# Nanobody substitutions against a helix-turn-helix domain-containing protein

Target, a helix-turn-helix domain-containing protein: MSKEGAAGVSKTRTSFYRRLYLAHLIATGTDTVVAIMAATGMPRRTAQDTLSALAELDLLCEFEQTPGARHQQGHYRISDWGPINPAWVAAHIDQIRQTLGYP

Starting nanobody, numbered sequentially along the chain: QVQLQESGGGLVQAGGSLRLSCAGSGRTDSLKLMAWFRQAPGKEREFVSSIYLSSGRTVYRDSVKGRFTIARDNAANAVYLQMNSLKPEDTAVYYCAAYSAGRGGLYWGQGTQVTVSS

Backbone model:
């Protein structure tokens, strides 16, 4: 599976893996839209849509505004992984990244 | 606290080249990524390229792959963007960004203007 990269991978798998990858990035400290864009090369809209879609996995991802900062400043945090096993995601993160074609 | 200062912008003809520099100062030891973003008038700031500071792994926006090269100089606490084969659509203010892990640790420079004339 990972040998094929993004080519030959279903949209269902790609969409699912992207959500897992973003959750992992957030949990390991890449936790703003700008940082996610810089880490993956994905467009801003893709990053925002994927963040909004985490709830479809019953993942709770919350935005924490920086105290005293302008309302648009803050970061994301995974507050509840729901049914997703974060240890499994971390153990397979290289496979997930390569399947998505992210560097 | 991290301060970032861009330089190297200017006016260039289409097909030409520029090299942007971004110098970091302050508490740079915790930085994970440095990146270039750009913003044209009336448009949102968009990602251009980034480099992971520990591994040297690079990321590029598709439209600049093969034309732009990001590099780091850890001794100088600096990153560079070599921009070749410039097009009028590359015209923008280019911003350096640096990211430290956790709690939204994001720093921006002041920007440097790049103008590509046809």
């Amino acid at each position: 599976m990972s040998k094929e990269g993004a080519a030959g991978v279903s949209k269902t798998r790609t969409s699912f893996y992207r959500r897992l990858y973003l959750a992992h990035l957030i949990a390991t400290g890449t936790d703003t839209v700008v940082a996610i864009m810089a880490a993956t090369g994905m467009p801003r809209r893709t990053a925002q849509d994927t963040l909004s879609a985490l709830a479809e996995l019953d993942l709770l991802c919350e935005f924490e505004q920086t105290p005293g900062a302008r309302h648009q400043q803050g970061h994301y945090r995974i507050s509840d992984w729901g049914p997703i096993n974060p240890a499994w995601v971390a153990a397979h993160i290289d496979q997930i990244r390569q399947t998505l074609g992210y560097p | 606290q991290v301060q970032l200062q861009e330089s190297g912008g200017g006016l260039v003809q289409a097909g030409g080249s520029l090299r942007l520099s971004c110098a970091g100062s302050g508490r740079t030891d915790s930085l994970k990524l440095m990146a270039w973003f750009r913003q044209a008038p009336g448009k949102e700031r968009e990602f251009v390229s980034s480099i992971y500071l520990s591994s040297g792994r690079t990321v590029y926006r598709d439209s600049v792959k093969g034309r732009f090269t990001i590099a780091r100089d850890n001794a100088a606490n600096a990153v560079y963007l070599q921009m070749n084969s410039l097009k009028p659509e590359d015209t923008a203010v280019y911003y350096c960004a640096a990211y430290s892990a956790g709690r939204g640790g994001l720093y921006w420079g002041q920007g440097t203007q790049v103008t590509v004339s046809s």

All structures and binding outcomes here are computed predictions, not measurements.

## Step 1: leucine 33 to serine, tyrosine 52 to arginine

When these substitutions enter the starting design, our first reference, predicted binding declines sharply. In the reference, Leu33 in CDR1 rests against target Ala38 and Ala39, while Tyr52 in CDR2 covers Ala39 and hydrogen-bonds to its backbone. The variant has no reliable pose. Polar and charged replacements plausibly suit these alanine methyl groups poorly.

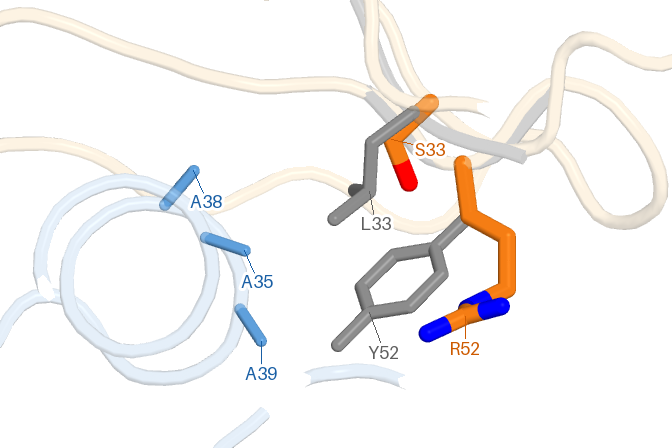
Ser33 and Arg52 overlaid on the reference pose near Ala35, Ala38 and Ala39, with old side chains gray, new ones orange and target residues blue. These views use one predicted model apiece and draw its polar contacts as dashes; the discussion ignores those that don't recur across predictions.

## Step 2: tyrosine 52 to phenylalanine, alanine 101 to proline

The Phe52/Pro101 variant is predicted to bind better and becomes the reference. Phe52 gives up the hydrogen bond but keeps a ring against target Ala39, so the hydroxyl appears dispensable. In CDR3, Pro101 settles against target Gly29, which Ala101 only grazed, and may also stiffen the loop. Either substitution could account for the gain.

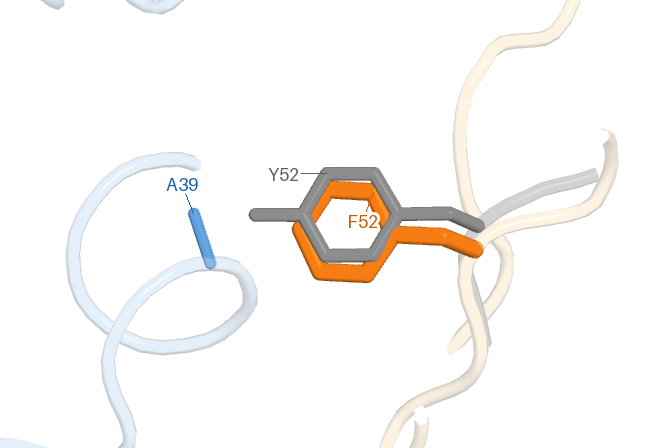
Tyrosine 52 to phenylalanine beside target Ala39.

## Step 3: proline 101 to glutamine, arginine 103 to phenylalanine

For predicted binding, this CDR3 pair is strongly detrimental. Pro101 lay against target Gly29, and Arg103 leaned on target His75 while its backbone bonded to target Asp31. Neither replacement holds a steady contact. The binder's Gly102 and Gly104 also lose their backbone hydrogen bonds, suggesting that the whole loop shifts.

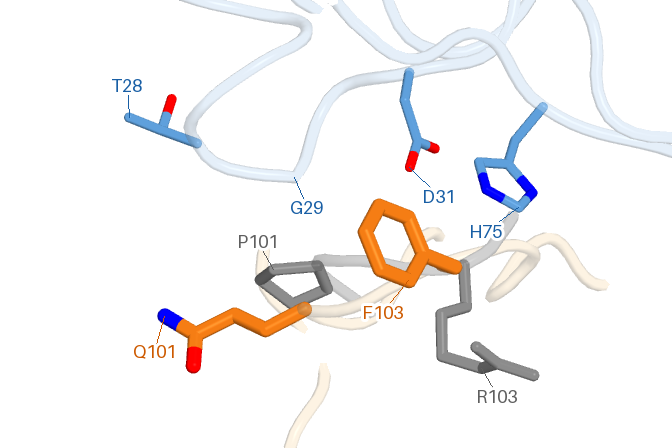
Gln101 and Phe103 with target Thr28, Gly29, Asp31 and His75.

## Step 4: leucine 33 to glutamate, proline 101 to glutamine

Predicted affinity following these substitutions turns out much lower. Leu33 touched target Ala38 and Pro101 touched target Gly29, but the variant cannot be placed with confidence. Burying glutamate's charge against an alanine would be costly, although Gln101 also featured in the previous decline.

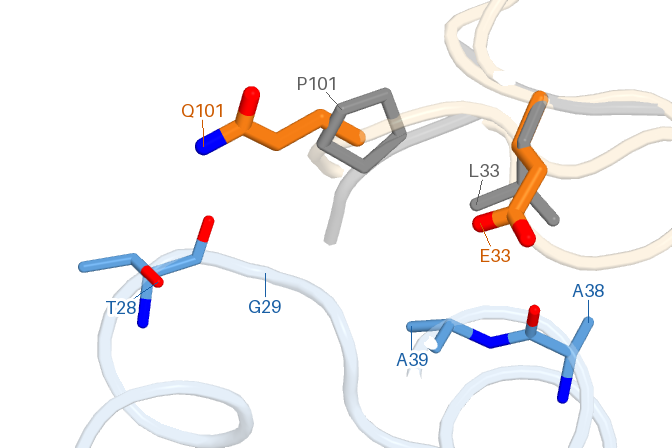
Glu33 and Gln101 overlaid on the reference pose near target Gly29, Ala38 and Ala39.

## Step 5: valine 59 to alanine, glycine 104 to arginine

With this pair in the reference, modelled binding falls steeply and no dependable pose emerges. Val59 in CDR2 only skimmed target residues 38 to 41 and Pro103, whereas Gly104 made a backbone hydrogen bond to target Asp31. Arginine might seem a natural partner for aspartate, but its bulk may prevent that close backbone approach.

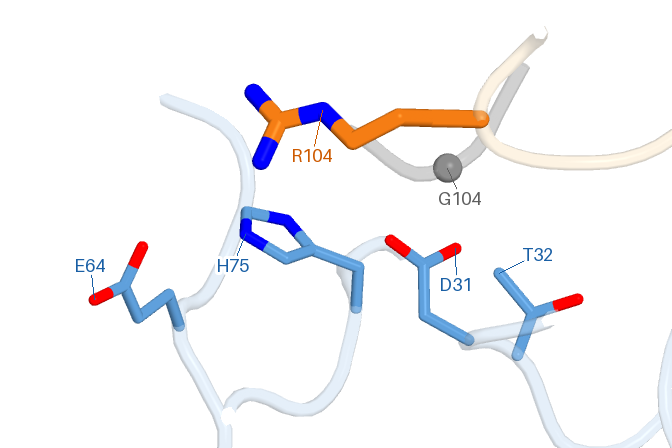
Glycine 104 to arginine near target Asp31, Thr32, Glu64 and His75.

## Step 6: leucine 33 to isoleucine, glycine 102 to threonine

The Ile33/Thr102 variant is predicted to bind worse. Ile33 stays on the target's alanines, moving from Ala38 to Ala39. Thr102 loses glycine's backbone bond to target Gly29, and backbone bonds also vanish from binder Arg103 and Gly104 to target Asp31, and from framework Arg45 to target Arg44. This pattern points tentatively to a disturbed CDR3.

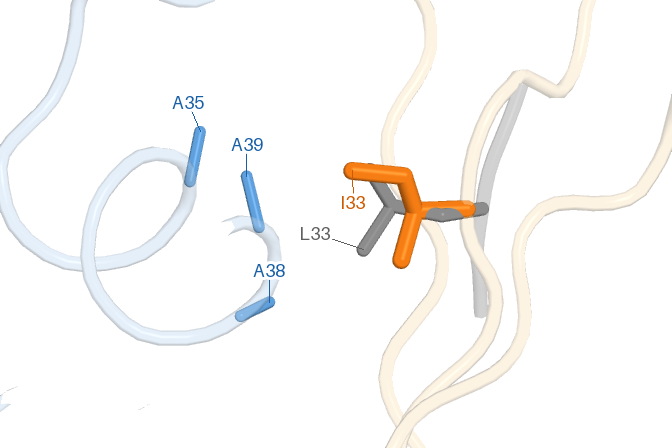
Leucine 33 to isoleucine beside target Ala35, Ala38 and Ala39.

## Step 7: phenylalanine 52 to methionine, glycine 104 to isoleucine

These substitutions are computed to be highly detrimental to binding, and the pose becomes uncertain. Methionine remains nonpolar but lacks the flat ring that covered target Ala39. Isoleucine branches right beside the backbone, which could hinder the hydrogen bond Gly104 made to target Asp31.

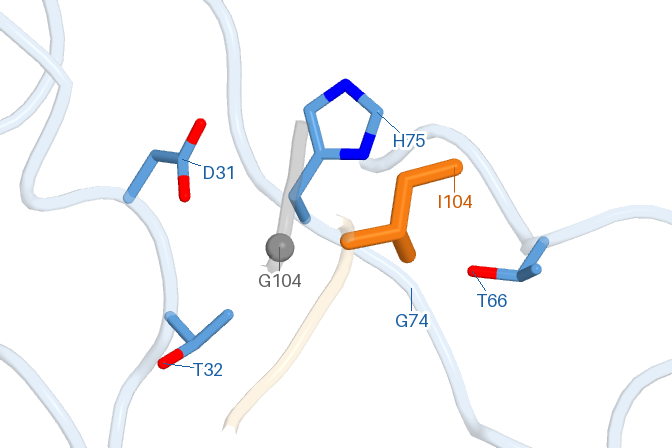
Glycine 104 to isoleucine overlaid on the reference pose near target Asp31, Thr32 and His75.

## Step 8: leucine 33 to valine, glycine 102 to aspartate

Expected affinity after this pair is far lower, with no trustworthy pose. Valine has less reach toward target Ala38 than leucine. Aspartate restricts the backbone that bonded to target Gly29, and may bring a negative charge near target Asp31. The two effects cannot be separated.

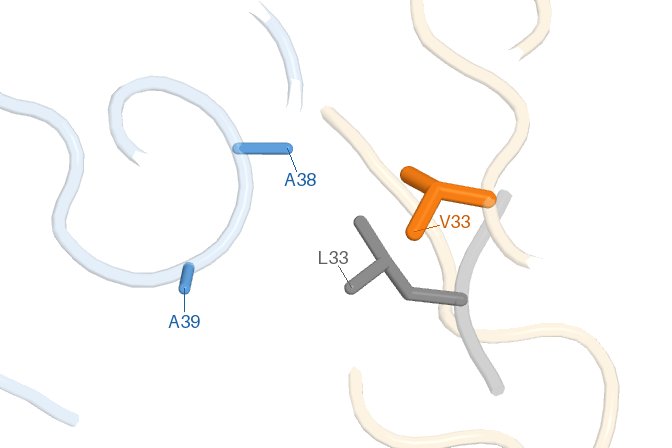
Leucine 33 to valine beside target Ala38 and Ala39.

## Step 9: proline 101 to asparagine, glycine 102 to glutamine

When both amides are introduced, predicted binding drops sharply. Asn101 merely brushes target Thr28 and Gly29, and Gln102 loses the backbone bond to Gly29. The losses spread along CDR3: Tyr99 no longer bonds to Gly29, Arg103 releases target Asp31, and Leu106 leaves target Val34. Side chains capable of hydrogen bonding seem a poor substitute for the loop's shape.

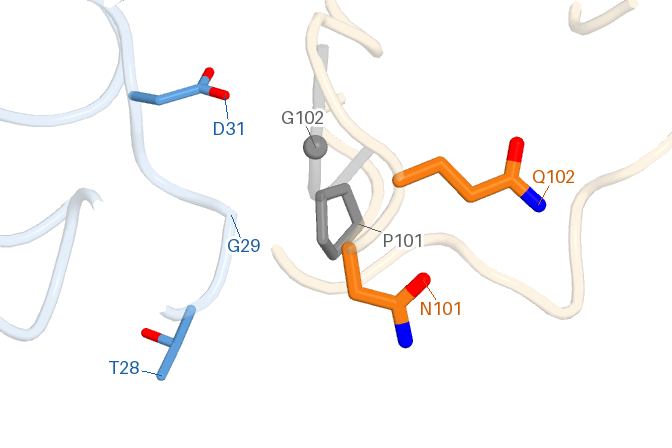
Asn101 and Gln102 with target Thr28, Gly29 and Asp31.

## Step 10: proline 101 to isoleucine, glycine 104 to serine

The Ile101/Ser104 variant is modelled to bind far worse. The reference contacts, Pro101 with target Gly29 and Gly104 with target Asp31, give way to an unresolved pose. Even small serine may be too much at 104, since glycine adopts backbone angles that other residues resist, but Ile101 could also be responsible.

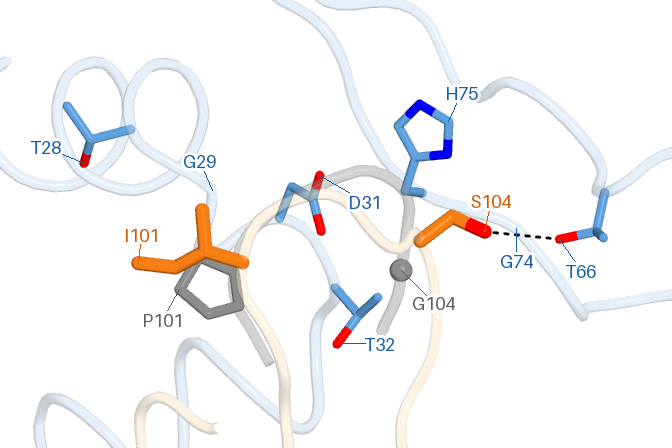
Ile101 and Ser104 near target Gly29, Asp31, Thr32 and His75.

## Step 11: phenylalanine 52 to tyrosine, valine 59 to proline

For predicted binding, this CDR2 pair is very harmful, leaving no credible pose. Tyrosine already sat against target Ala39 in the starting design, so suspicion falls on proline. Val59's light contacts explain little, but proline lacks a backbone NH and could distort the strand supporting CDR2.

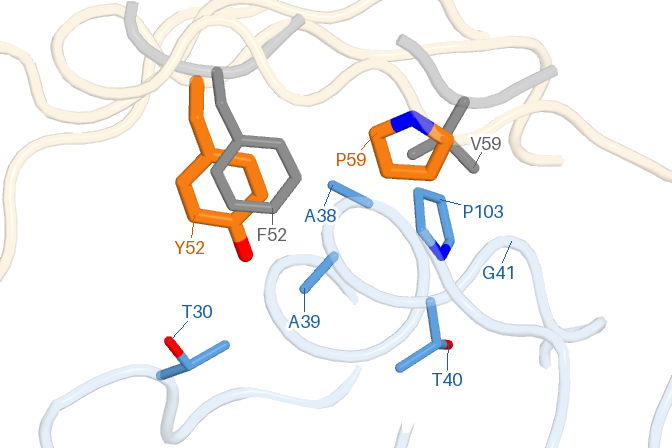
Tyr52 and Pro59 near target Ala38, Ala39, Gly41 and Pro103.

## Step 12: proline 101 to valine, arginine 103 to serine

Computed affinity following these substitutions turns out much lower. Val101 loses steady contact with target Gly29, and Ser103 only grazes target Asp31 and His75, both of which arginine engaged. As in step 3, binder Gly102 and Gly104 lose their backbone bonds. Such bonds probably depend on neighbouring side chains holding the loop in place.

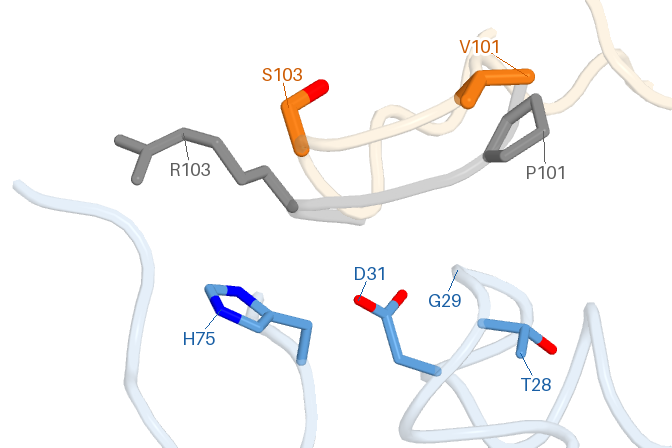
Val101 and Ser103 with target Thr28, Gly29, Asp31 and His75.

## Step 13: leucine 33 to aspartate, tyrosine 99 to arginine

With these charges added to the reference, predicted binding declines steeply and the placement is unreliable. Tyr99 in CDR3 hydrogen-bonded to target Gly29 and Asp31 and lay against Gly29, Thr30 and Ala35. Arginine may fit there poorly, but aspartate facing target Ala38 could suffice, echoing glutamate in step 4.

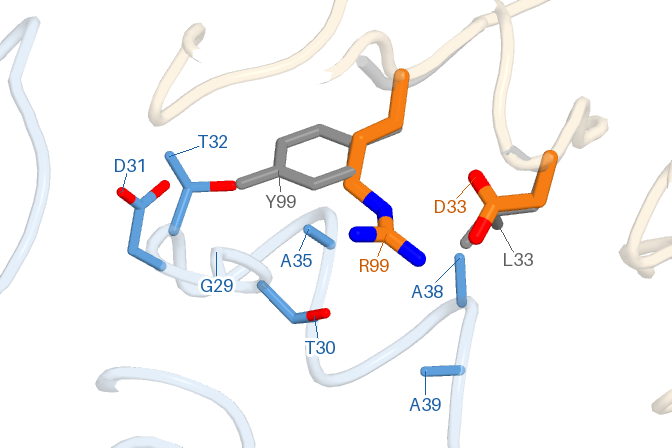
Asp33 and Arg99 overlaid on the reference pose near target Asp31, Ala35 and Ala38.

## Step 14: glycine 102 to histidine, arginine 103 to tyrosine

The His102/Tyr103 variant is expected to bind much worse. Neither ring finds a stable contact to replace those with target Gly29, Asp31 and His75. Binder Gly104 also releases Asp31, and framework Arg45 loses its bond to target Arg44. The bulky pair may push the loop away.

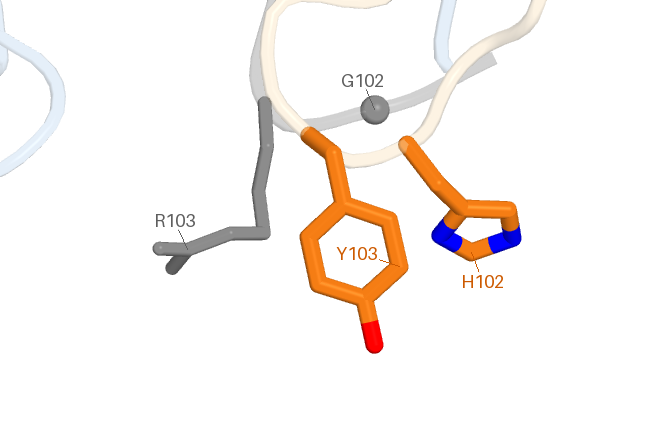
His102 and Tyr103 with the old binder overlaid on the new pose, and no target residue close enough to draw.

## Step 15: proline 101 to threonine, glycine 102 to threonine

For modelled binding, the two threonines are detrimental. Neither retains steady contact with target Gly29, and binder Arg103 loses its bond to target Asp31. Thr102 also appeared in step 6, with similar losses, consistent with this turn preferring glycine.

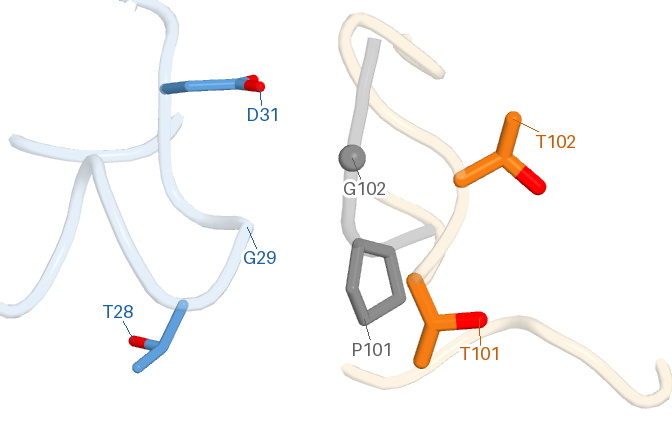
Thr101 and Thr102 with target Thr28, Gly29 and Asp31.

## Step 16: threonine 58 to lysine, tyrosine 99 to threonine

Predicted affinity following this pair turns out far higher, and the variant becomes the reference. Lys58 in CDR2 only brushes target Pro103, as threonine did. Thr99 keeps the contact with target Ala35 but gives up tyrosine's hydrogen bonds, and binder Pro101 no longer rests on target Gly29.

The contacts do not explain the gain, and neither substitution is tested alone. Perhaps a smaller residue at 99 lets CDR3 settle more comfortably, since the backbone bonds from binder positions 102 to 104 all survive.

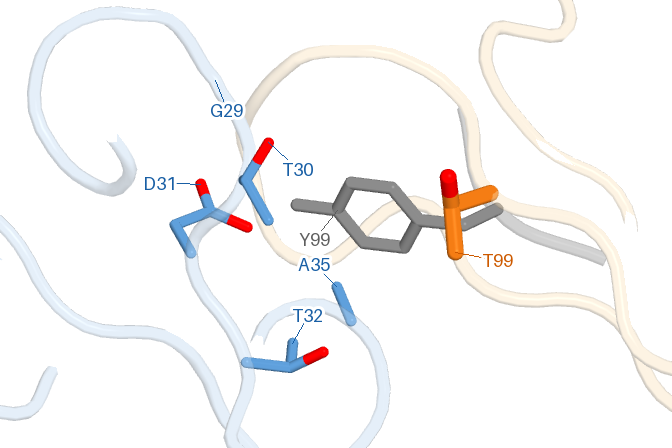
Tyrosine 99 to threonine near target Gly29, Thr30, Asp31, Thr32 and Ala35.

## The resulting design

The best design carries Phe52 and Pro101 from step 2, plus Lys58 and Thr99 from step 16. It is predicted to bind far better than the start, with a confidently modelled interface.

Final sequence: QVQLQESGGGLVQAGGSLRLSCAGSGRTDSLKLMAWFRQAPGKEREFVSSIFLSSGRKVYRDSVKGRFTIARDNAANAVYLQMNSLKPEDTAVYYCAATSPGRGGLYWGQGTQVTVSS

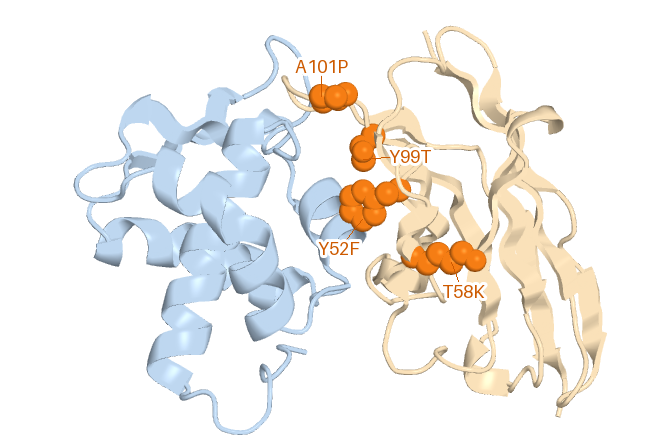
The final complex, with the target pale blue, the binder pale orange and side chains that differ from the start as orange spheres.

## What this target wants from a binder

The predictions favor nonpolar cover for the target's helical patch at Val34, Ala35, Met37, Ala38 and Ala39. Binder Leu33 and Phe52 provide it, with small Thr99 on Ala35. Phe37, Phe47, Leu106 and Trp108 complete the cover, though they are never varied.

At target Gly29 and Asp31, the predictions favor backbone hydrogen bonds from Gly102, Arg103 and Gly104, with proline just before them. Untested polar contacts also persist: binder Lys32 with target Thr28 and Thr30, Glu44 and Arg45 with target Arg44, Ser50 with target Ala38, and Arg57 with target Pro103.

The predictions argue against polar or charged residues at 33, proline at 59, and replacing either CDR3 glycine or Arg103. Because substitutions always come in pairs, these preferences remain inferences. Extra hydrogen bonds are not automatically favored: both predicted gains remove a hydrogen-bonding tyrosine while preserving the CDR3 backbone contacts.